Researcher: The target is a universal stress protein from an Eggerthellaceae bacterium. Its site is a strand near the C-terminus, flanked by helices, loops and the N-terminal tail.

Target sequence: MMITKGASMAHYNKILAALDSGDTQLAVARRALSIAHDDHAEVLFVHIVDSTELEQARVDIVHYTETCKQAIEENLAEQLDTAAKDECIPAVNILVRGGIVNEALSIVAKDFNPDLVICGVRGLSGIKYAFLGSVSTYLVRHMECDVLVVRPEMLDEAKDL

Starting minibinder, 63 residues: MLELFVYDRDGNLVEVEDDPDAIAARVRRAPAVLFHPDDGLDRPRPIPSDGDGDVEIVIRLPR

Folding the sequences together gives this model.
């Protein structure tokens, strides 16, 4: 057994990046792909279309989830194109499915077996108060791996990969 | 109950906090926070920053 002291690098192999439809999507994707590059990790981006949203789109469920996936692909087009050309990143996939958000995320995580989960929040005052958004709170409390929570305010418009 | 660890860009541990008010102040300014489940065996590992001058902030969750 080796105990690493101080300057050890993080080493993740399988990253699950939970995306919602808010302003954090780009921040989560950038951070996930940056870590994946450094660690040679595969990335699974996951978006859950919650039950209420599915009821509103009931007639075209398959079309609606594909439309959501296309919107993510458009929003992250630059990051996904760079990652597809990156030999350090063995795989990048996007999964969009419907369901009850916390239950569906648990099912996907159990199947994918990540060693890092990344999600976004609008603020990191949760140490003293509850986190905003039920998804990040759920992940921190229920995942048995590391959870990285990122803020949209740390998107640097002037900074590229 | 919570422990906050601060690592510099080289991965060196430079600060440990267990005071809730100090932890809250550190978290408020952080671009990202890593939550590490405590299994009692390993120190949290640093994640590389984007070179924005700040360091990795890790919170060890109590068990």
């Amino acid at each position: 057994m080796m105990i690493t002291k101080g300057a050890s690098m993080a080493h993740y192999n399988k990253i699950l990046a939970a995306l919602d439809s808010g302003d954090t999507q780009l921040a989560v994707a950038r951070r996930a792909l940056s870590i994946a590059h450094d660690d040679h990790a595969e990335v699974l981006f996951v978006h859950i279309v919650d039950s209420t949203e599915l009821e509103q789109a009931r007639v075209d469920i398959v079309h609606y989830t594909e439309t959501c996936k296309q919107a993510i692909e458009e929003n992250l087009a630059e990051q996904l194109d760079t990652a597809a050309k990156d030999e350090c990143i063995p795989a990048v996939n996007i999964l969009v499915r419907g369901g009850i958000v916390n239950e569906a995320l648990s099912i996907v995580a159990k199947d994918f077996n990540p060693d890092l989960v990344i999600c976004g929040v609008r603020g990191l005052s949760g140490i003293k108060y509850a986190f905003l958004g039920s998804v990040s709170t759920y992940l921190v409390r229920h995942m048995e791996c590391d959870v990285l929570v990122v803020r949209p305010e740390m998107l640097d418009e002037a900074k590229d990969l | 109950m919570l422990e906050l660890f601060v690592y510099d860009r080289d991965g060196n541990l430079v600060e440990v906090e267990d005071d809730p008010d100090a932890i809250a102040a550190r978290v408020r300014r952080a671009p990202a926070v890593l939550f590490h489940p405590d299994d009692g065996l390993d120190r949290p590992r640093p994640i590389p920053s984007d070179g924005d001058g700040d360091v990795e902030i890790v919170i060890r969750l109590p068990r």

How do they meet?

Modeller: All structures and binding changes here are computed predictions, not observations. The binder's third strand pairs with the target's strand, V33 and F35 making backbone hydrogen bonds to target V149 and V147. Binder F35 also nestles against target F131, V140 and V149, while the binder's first helix and the following loop reach target R151. Each round mutates the best binder so far, the baseline.

Researcher: The first round makes A30W and R45F. A30 has a backbone hydrogen bond to target R151, and R45 rests on target A10.

Modeller: The pair underperforms the baseline in silico, and no reliable pose emerges. Aromatic rings may fit these loops poorly, but neither mutation can be singled out.

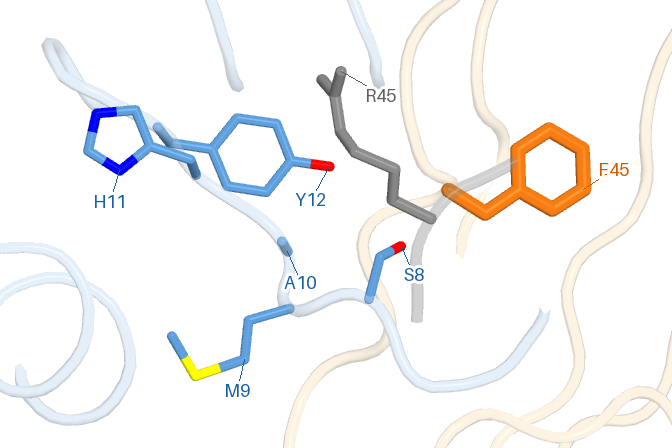
R45F, overlaid on the earlier pose beside target S8 to Y12, with the old side chain gray, the new orange and target residues blue. Throughout, dashed lines are the polar contacts of just the one model drawn; some don't hold up in repeat predictions, and the text doesn't count them.

Researcher: What about L2I with P37N? L2 grazes target I127, and P37 lies against target C145.

Modeller: In silico, this underperforms. The binder's placement becomes uncertain; asparagine might hold the end of the pairing strand less well than a ring does.

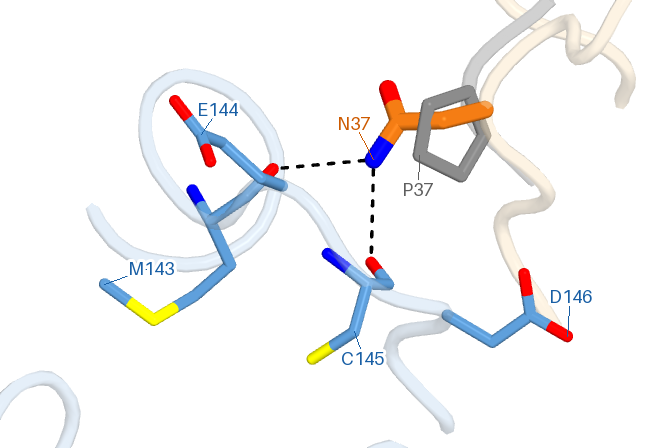
P37N beside target M143, E144, C145 and D146.

Researcher: And the loop mutations L2K and G11N, where the old residues just brush target I127 and A7, respectively?

Modeller: That variant underperforms in silico too. Without a trustworthy pose, there are no contacts to explain why.

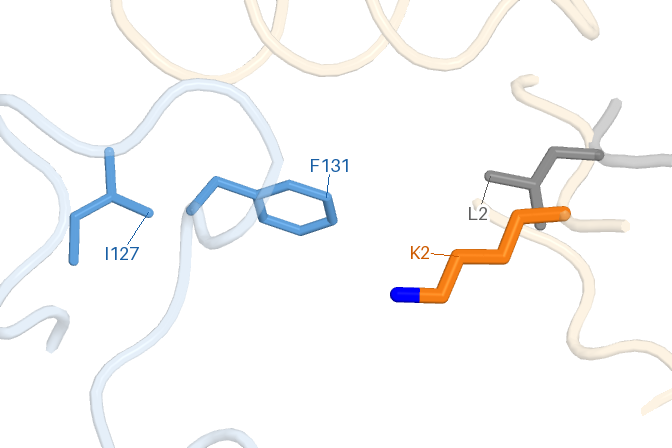
L2K with target I127 and F131.

Researcher: Next come V27A and P37Y. V27, in the first helix, sits against target L124 and I127, and P37 against target C145.

Modeller: They come out about level in silico, so the baseline stays. The binder shifts: A27 meets target F131 and makes a backbone hydrogen bond to target R151, while Y37 touches target E144 and C145 and makes one to target D146. The new contacts may only offset those given up.

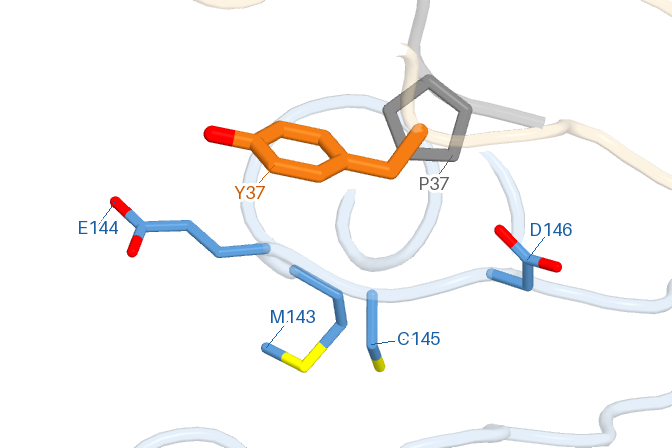
P37Y alongside target M143 to D146.

Researcher: What do G11Q and P31W do? G11 skims target A7, while P31, just before the pairing strand, shares a backbone hydrogen bond with target R151 and leans on target M154.

Modeller: They underperform by a wide margin in silico, leaving no dependable pose. Proline may shape the entry to the strand in a way that bulky tryptophan cannot, though losing the glycine could also matter.

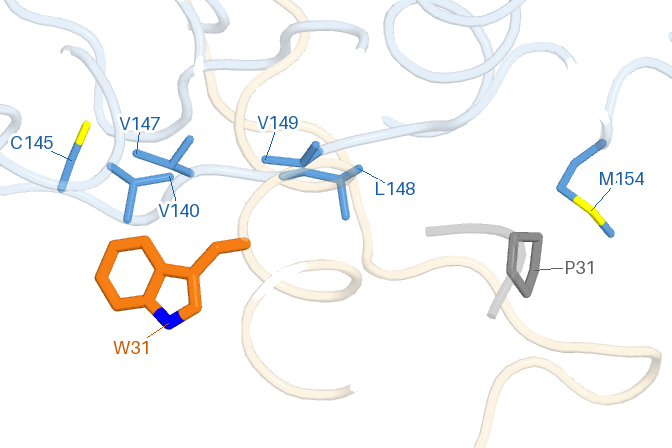
P31W, overlaid on the earlier pose, with target V140, V149 and M154.

Researcher: How do A32Y and L61Y fare? A32, on the pairing strand, contacts target V150, and L61, on the fourth strand, target V140.

Modeller: It is roughly a tie in silico, and neither is kept. In a shifted pose, Y32 spans target R31, V150 and L155, and Y61 stays on target V140, hydrogen-bonding to its backbone. Binder D50 gains a salt bridge to target R31, and binder R63 a hydrogen bond to target M143's backbone. More contacts need not mean tighter predicted binding.

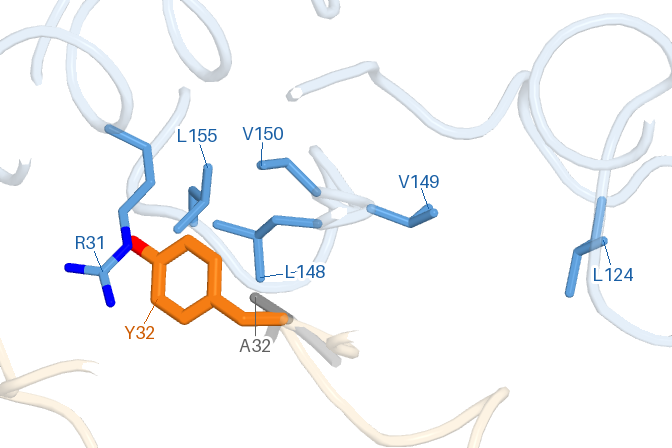
A32Y among target R31, V150 and L155.

Researcher: Then A32S with H36Q? A32 touches target V150, and H36, further along the strand, hydrogen-bonds to target D146.

Modeller: This pair far outperforms the baseline in silico and replaces it. The pose shifts, S32 keeps target V150 and hydrogen-bonds to target R31, and Q36 both bonds to and rests against target D146. Binder P37 takes over L34's contact with D146, and binder R45 gains target S8 and M9. Neutral polar side chains plausibly suit these charged partners, though the two mutations' shares are unknown.

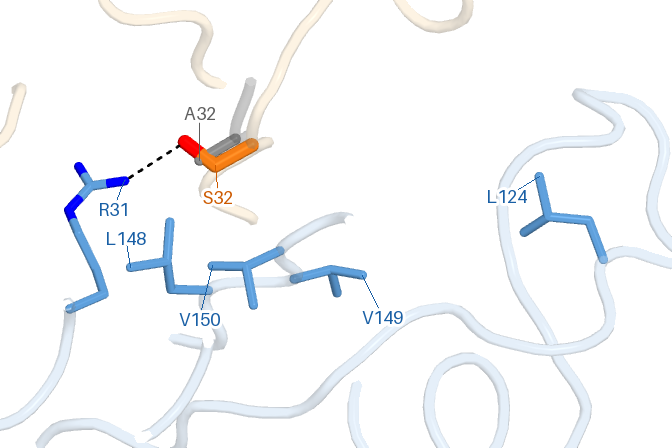
A32S near target R31, L148 and V150.

Researcher: On that baseline, what about I23V and L34Q? I23, in the first helix, now has no lasting target contact, and L34 lies on target L148.

Modeller: In silico, they underperform badly. V23 makes no stable contact either. Q34 hydrogen-bonds to target Y12 and D146, but binder Q36 loses its bond to D146, and P37 its contact there. The new glutamine may compete for that aspartate while giving up hydrophobic packing.

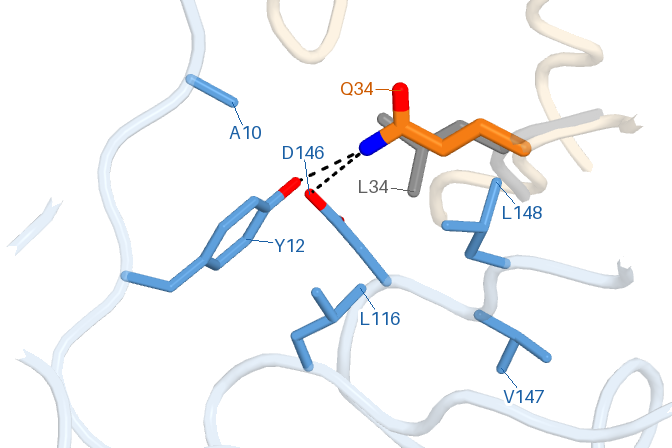
L34Q with target Y12, D146 and L148.

Researcher: And D10Y with V27Y? D10, in a loop, grazes target M9, and V27 now rests on target F131.

Modeller: The variant underperforms in silico. The binder moves and its S32 picks up target L148, but neither tyrosine settles on the target. Position 27 may lack room for a large ring against target F131.

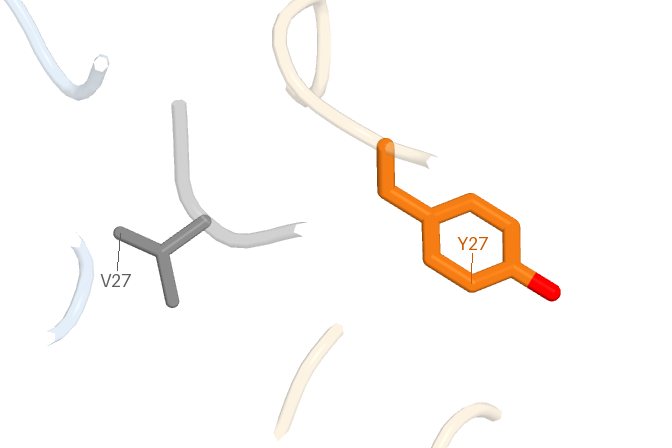
V27Y, with the old binder overlaid on the new pose and no target residue close enough to draw.

Researcher: Next are G53A, in a loop, and I59V, on the fourth strand. Neither old residue consistently touches the target.

Modeller: Together they outperform the baseline in silico and are carried forward. The new residues have no steady contacts either, so the interface doesn't explain it. An effect on the binder's own fold is possible.

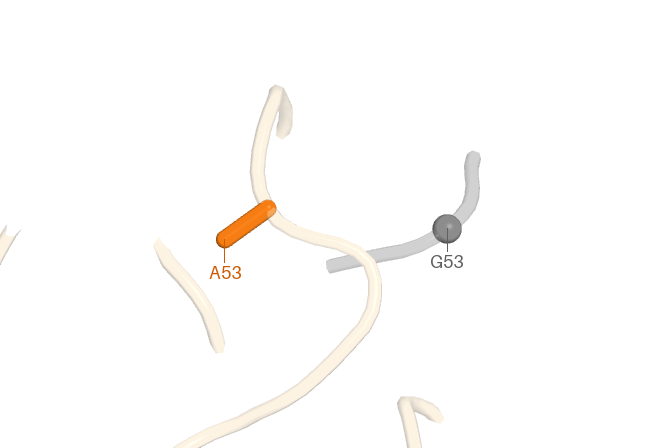
G53A, with the old binder overlaid on the new pose and no target residue in range.

Researcher: What happens with D50P and V55E? Both are loop positions; D50 brushes target R31, and V55 has no regular target partner.

Modeller: They heavily underperform in silico. P50 still brushes R31 and E55 finds no partner, but the pose shifts: binder P37 leaves target D146, and binder R45 and P46 stop resting on target M9. A reshaped loop may disturb the hold on the target's tail.

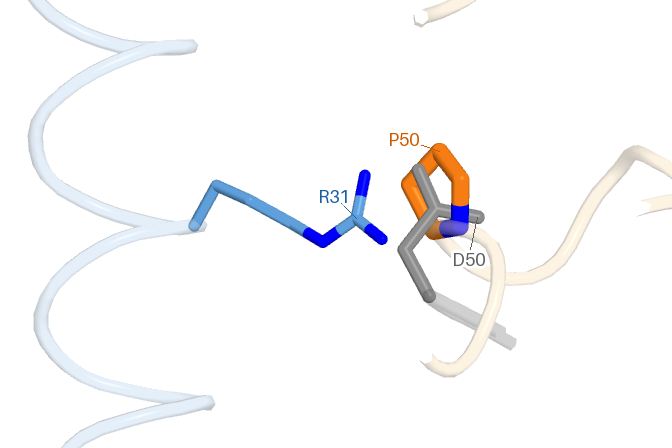
D50P beside target R31.

Researcher: How about Q36E and D50N? Q36 bonds to and lies against target D146, and D50 lightly touches target R31.

Modeller: This one also underperforms severely in silico, with no reliable pose. Glutamate would put a negative charge beside target D146, so repulsion is a likely cause, although D50N may contribute.

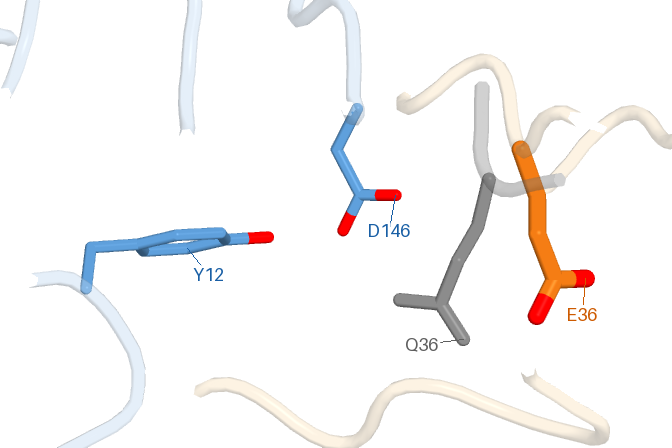
Q36E with target Y12 and D146.

Researcher: Then R28E and P46M? R28, in the first helix, touches target L124, and its backbone bonds to target R151. P46, in a loop, rests on target M9 and pairs backbones with target A10.

Modeller: In silico, the pair underperforms by a lot. E28 keeps the backbone bond but loses L124; M46 keeps both contacts and adds a backbone bond with target S8. Binder R45 trades target M9 for a salt bridge with target D146, and binder I47 loses target I35. The lost packing may outweigh the polar gains.

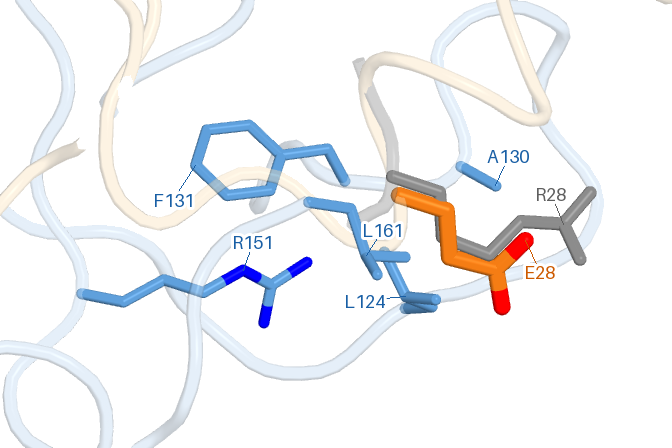
R28E near target L124, F131 and R151.

Researcher: What of the loop mutations A30E and L41A? A30's backbone bonds to target R151, and L41 has no persistent target contact.

Modeller: They outperform in silico and become the new baseline. E30 keeps the same bond, and A41 gains no contact. Glutamate might complement the positive charge of R151, but no salt bridge appears, so that is only an inference.

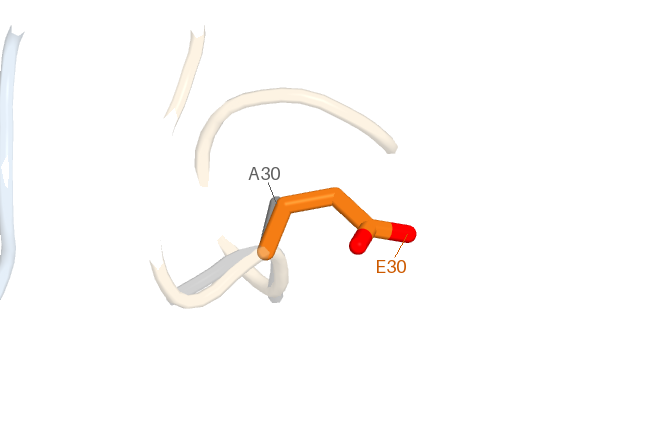
A30E, with no target residue near enough to show.

Researcher: And E30A with L61A? E30 has that backbone bond to target R151, and L61 sits on target V140.

Modeller: The result underperforms in silico. A30 retains the bond and binder D50 gains target R31, but A61 no longer reaches V140. Alanine is probably too short there, though removing the glutamate may cost something too.

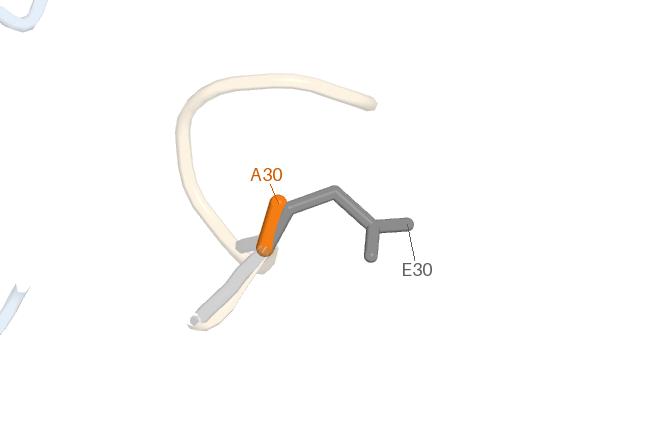
E30A, with no target residue in drawing range.

Researcher: How do E30Y and D50A compare? E30 bonds to target R151, while D50 has no stable target contact in this baseline.

Modeller: They underperform the baseline in silico. Y30 merely grazes R151, and A50 has no steady partner. Losing the backbone hydrogen bond is a plausible reason.

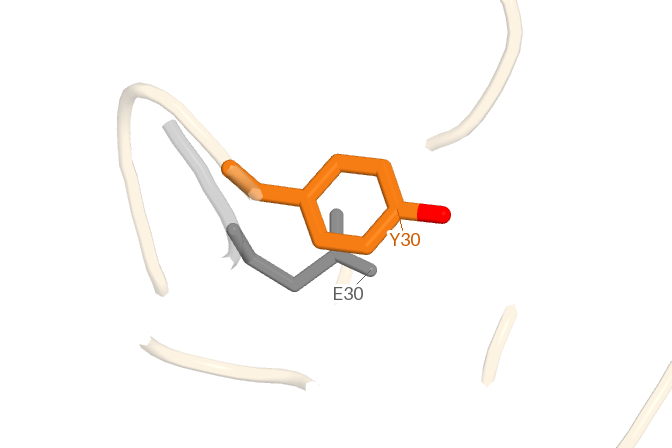
E30Y, without any target residue close enough to include.

Researcher: What about D10P and E30L? D10 skims target G6 and M9, and E30 again starts bonded to target R151.

Modeller: In silico, this underperforms as well. P10 loses those light contacts, and L30 only brushes R151. Binder D50 gains target R31, but binder S32 loses its bond there, and binder A24 and V27 leave target F131. A change in the loop at position 30 may unsettle the neighboring helix and strand.

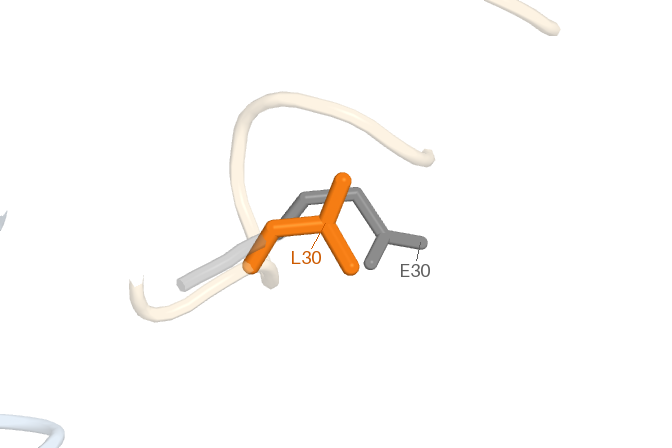
E30L, with no target residue near enough to draw.

Researcher: And R28K with P37T? R28's backbone bonds to target R151, and P37 lies against target C145 and D146.

Modeller: The pair greatly underperforms in silico. K28 preserves the bond, whereas T37 loses both contacts. That points toward the proline's loss, without isolating it.

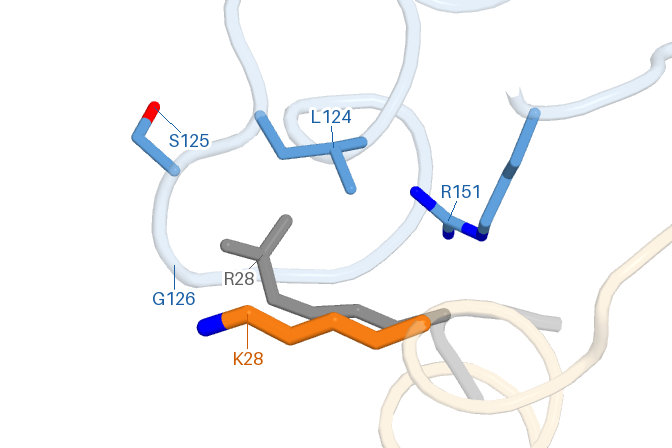
R28K beside target L124, S125, G126 and R151.

Researcher: Which design comes out best overall?

Modeller: The one carrying A30E, A32S, H36Q, L41A, G53A and I59V. It far outperforms the start in silico, with a confidently predicted interface.

Final sequence: MLELFVYDRDGNLVEVEDDPDAIAARVRREPSVLFQPDDGADRPRPIPSDGDADVEIVVRLPR

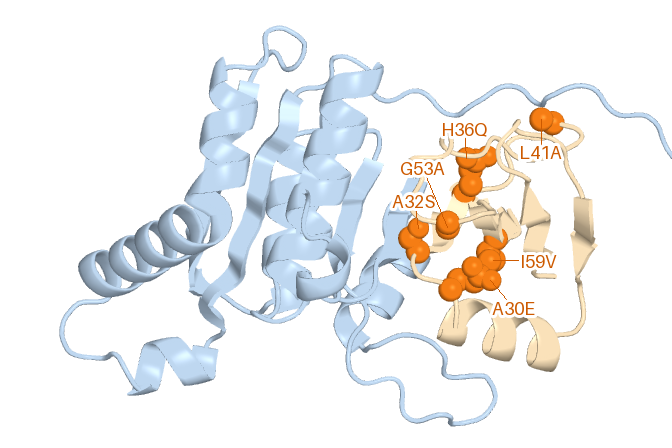
The final complex, with the target pale blue, the binder pale orange and side chains that differ from the start as orange spheres.

Researcher: So what does this target want from a binder?

Modeller: The predictions favor a strand paired with target V147 and V149, with a hydrophobic middle: binder L34 on target L148, and binder F35 among target F131, L132, V140 and V149. On either side, they favor neutral polar residues, binder S32 for target R31 and binder Q36 for target D146, followed by proline at 37.

Around that strand, the favored binder sets small hydrophobic A24 and V27 on target F131, and L61 on target V140. Its backbone at 28, 30 and 31 holds target R151, with glutamate at 30 in the best combination tried. Its residues 45 to 48 follow the target's tail, with I47 against target Y12, I35 and L148.

Since mutations came in pairs, the warnings are tentative. The predictions disfavor a negative charge facing target D146, a polar residue at binder position 34, large aromatics at 27, 30 or 31, asparagine or threonine at 37, and alanine at 61. They also give little reason to trade hydrophobic packing for extra hydrogen bonds.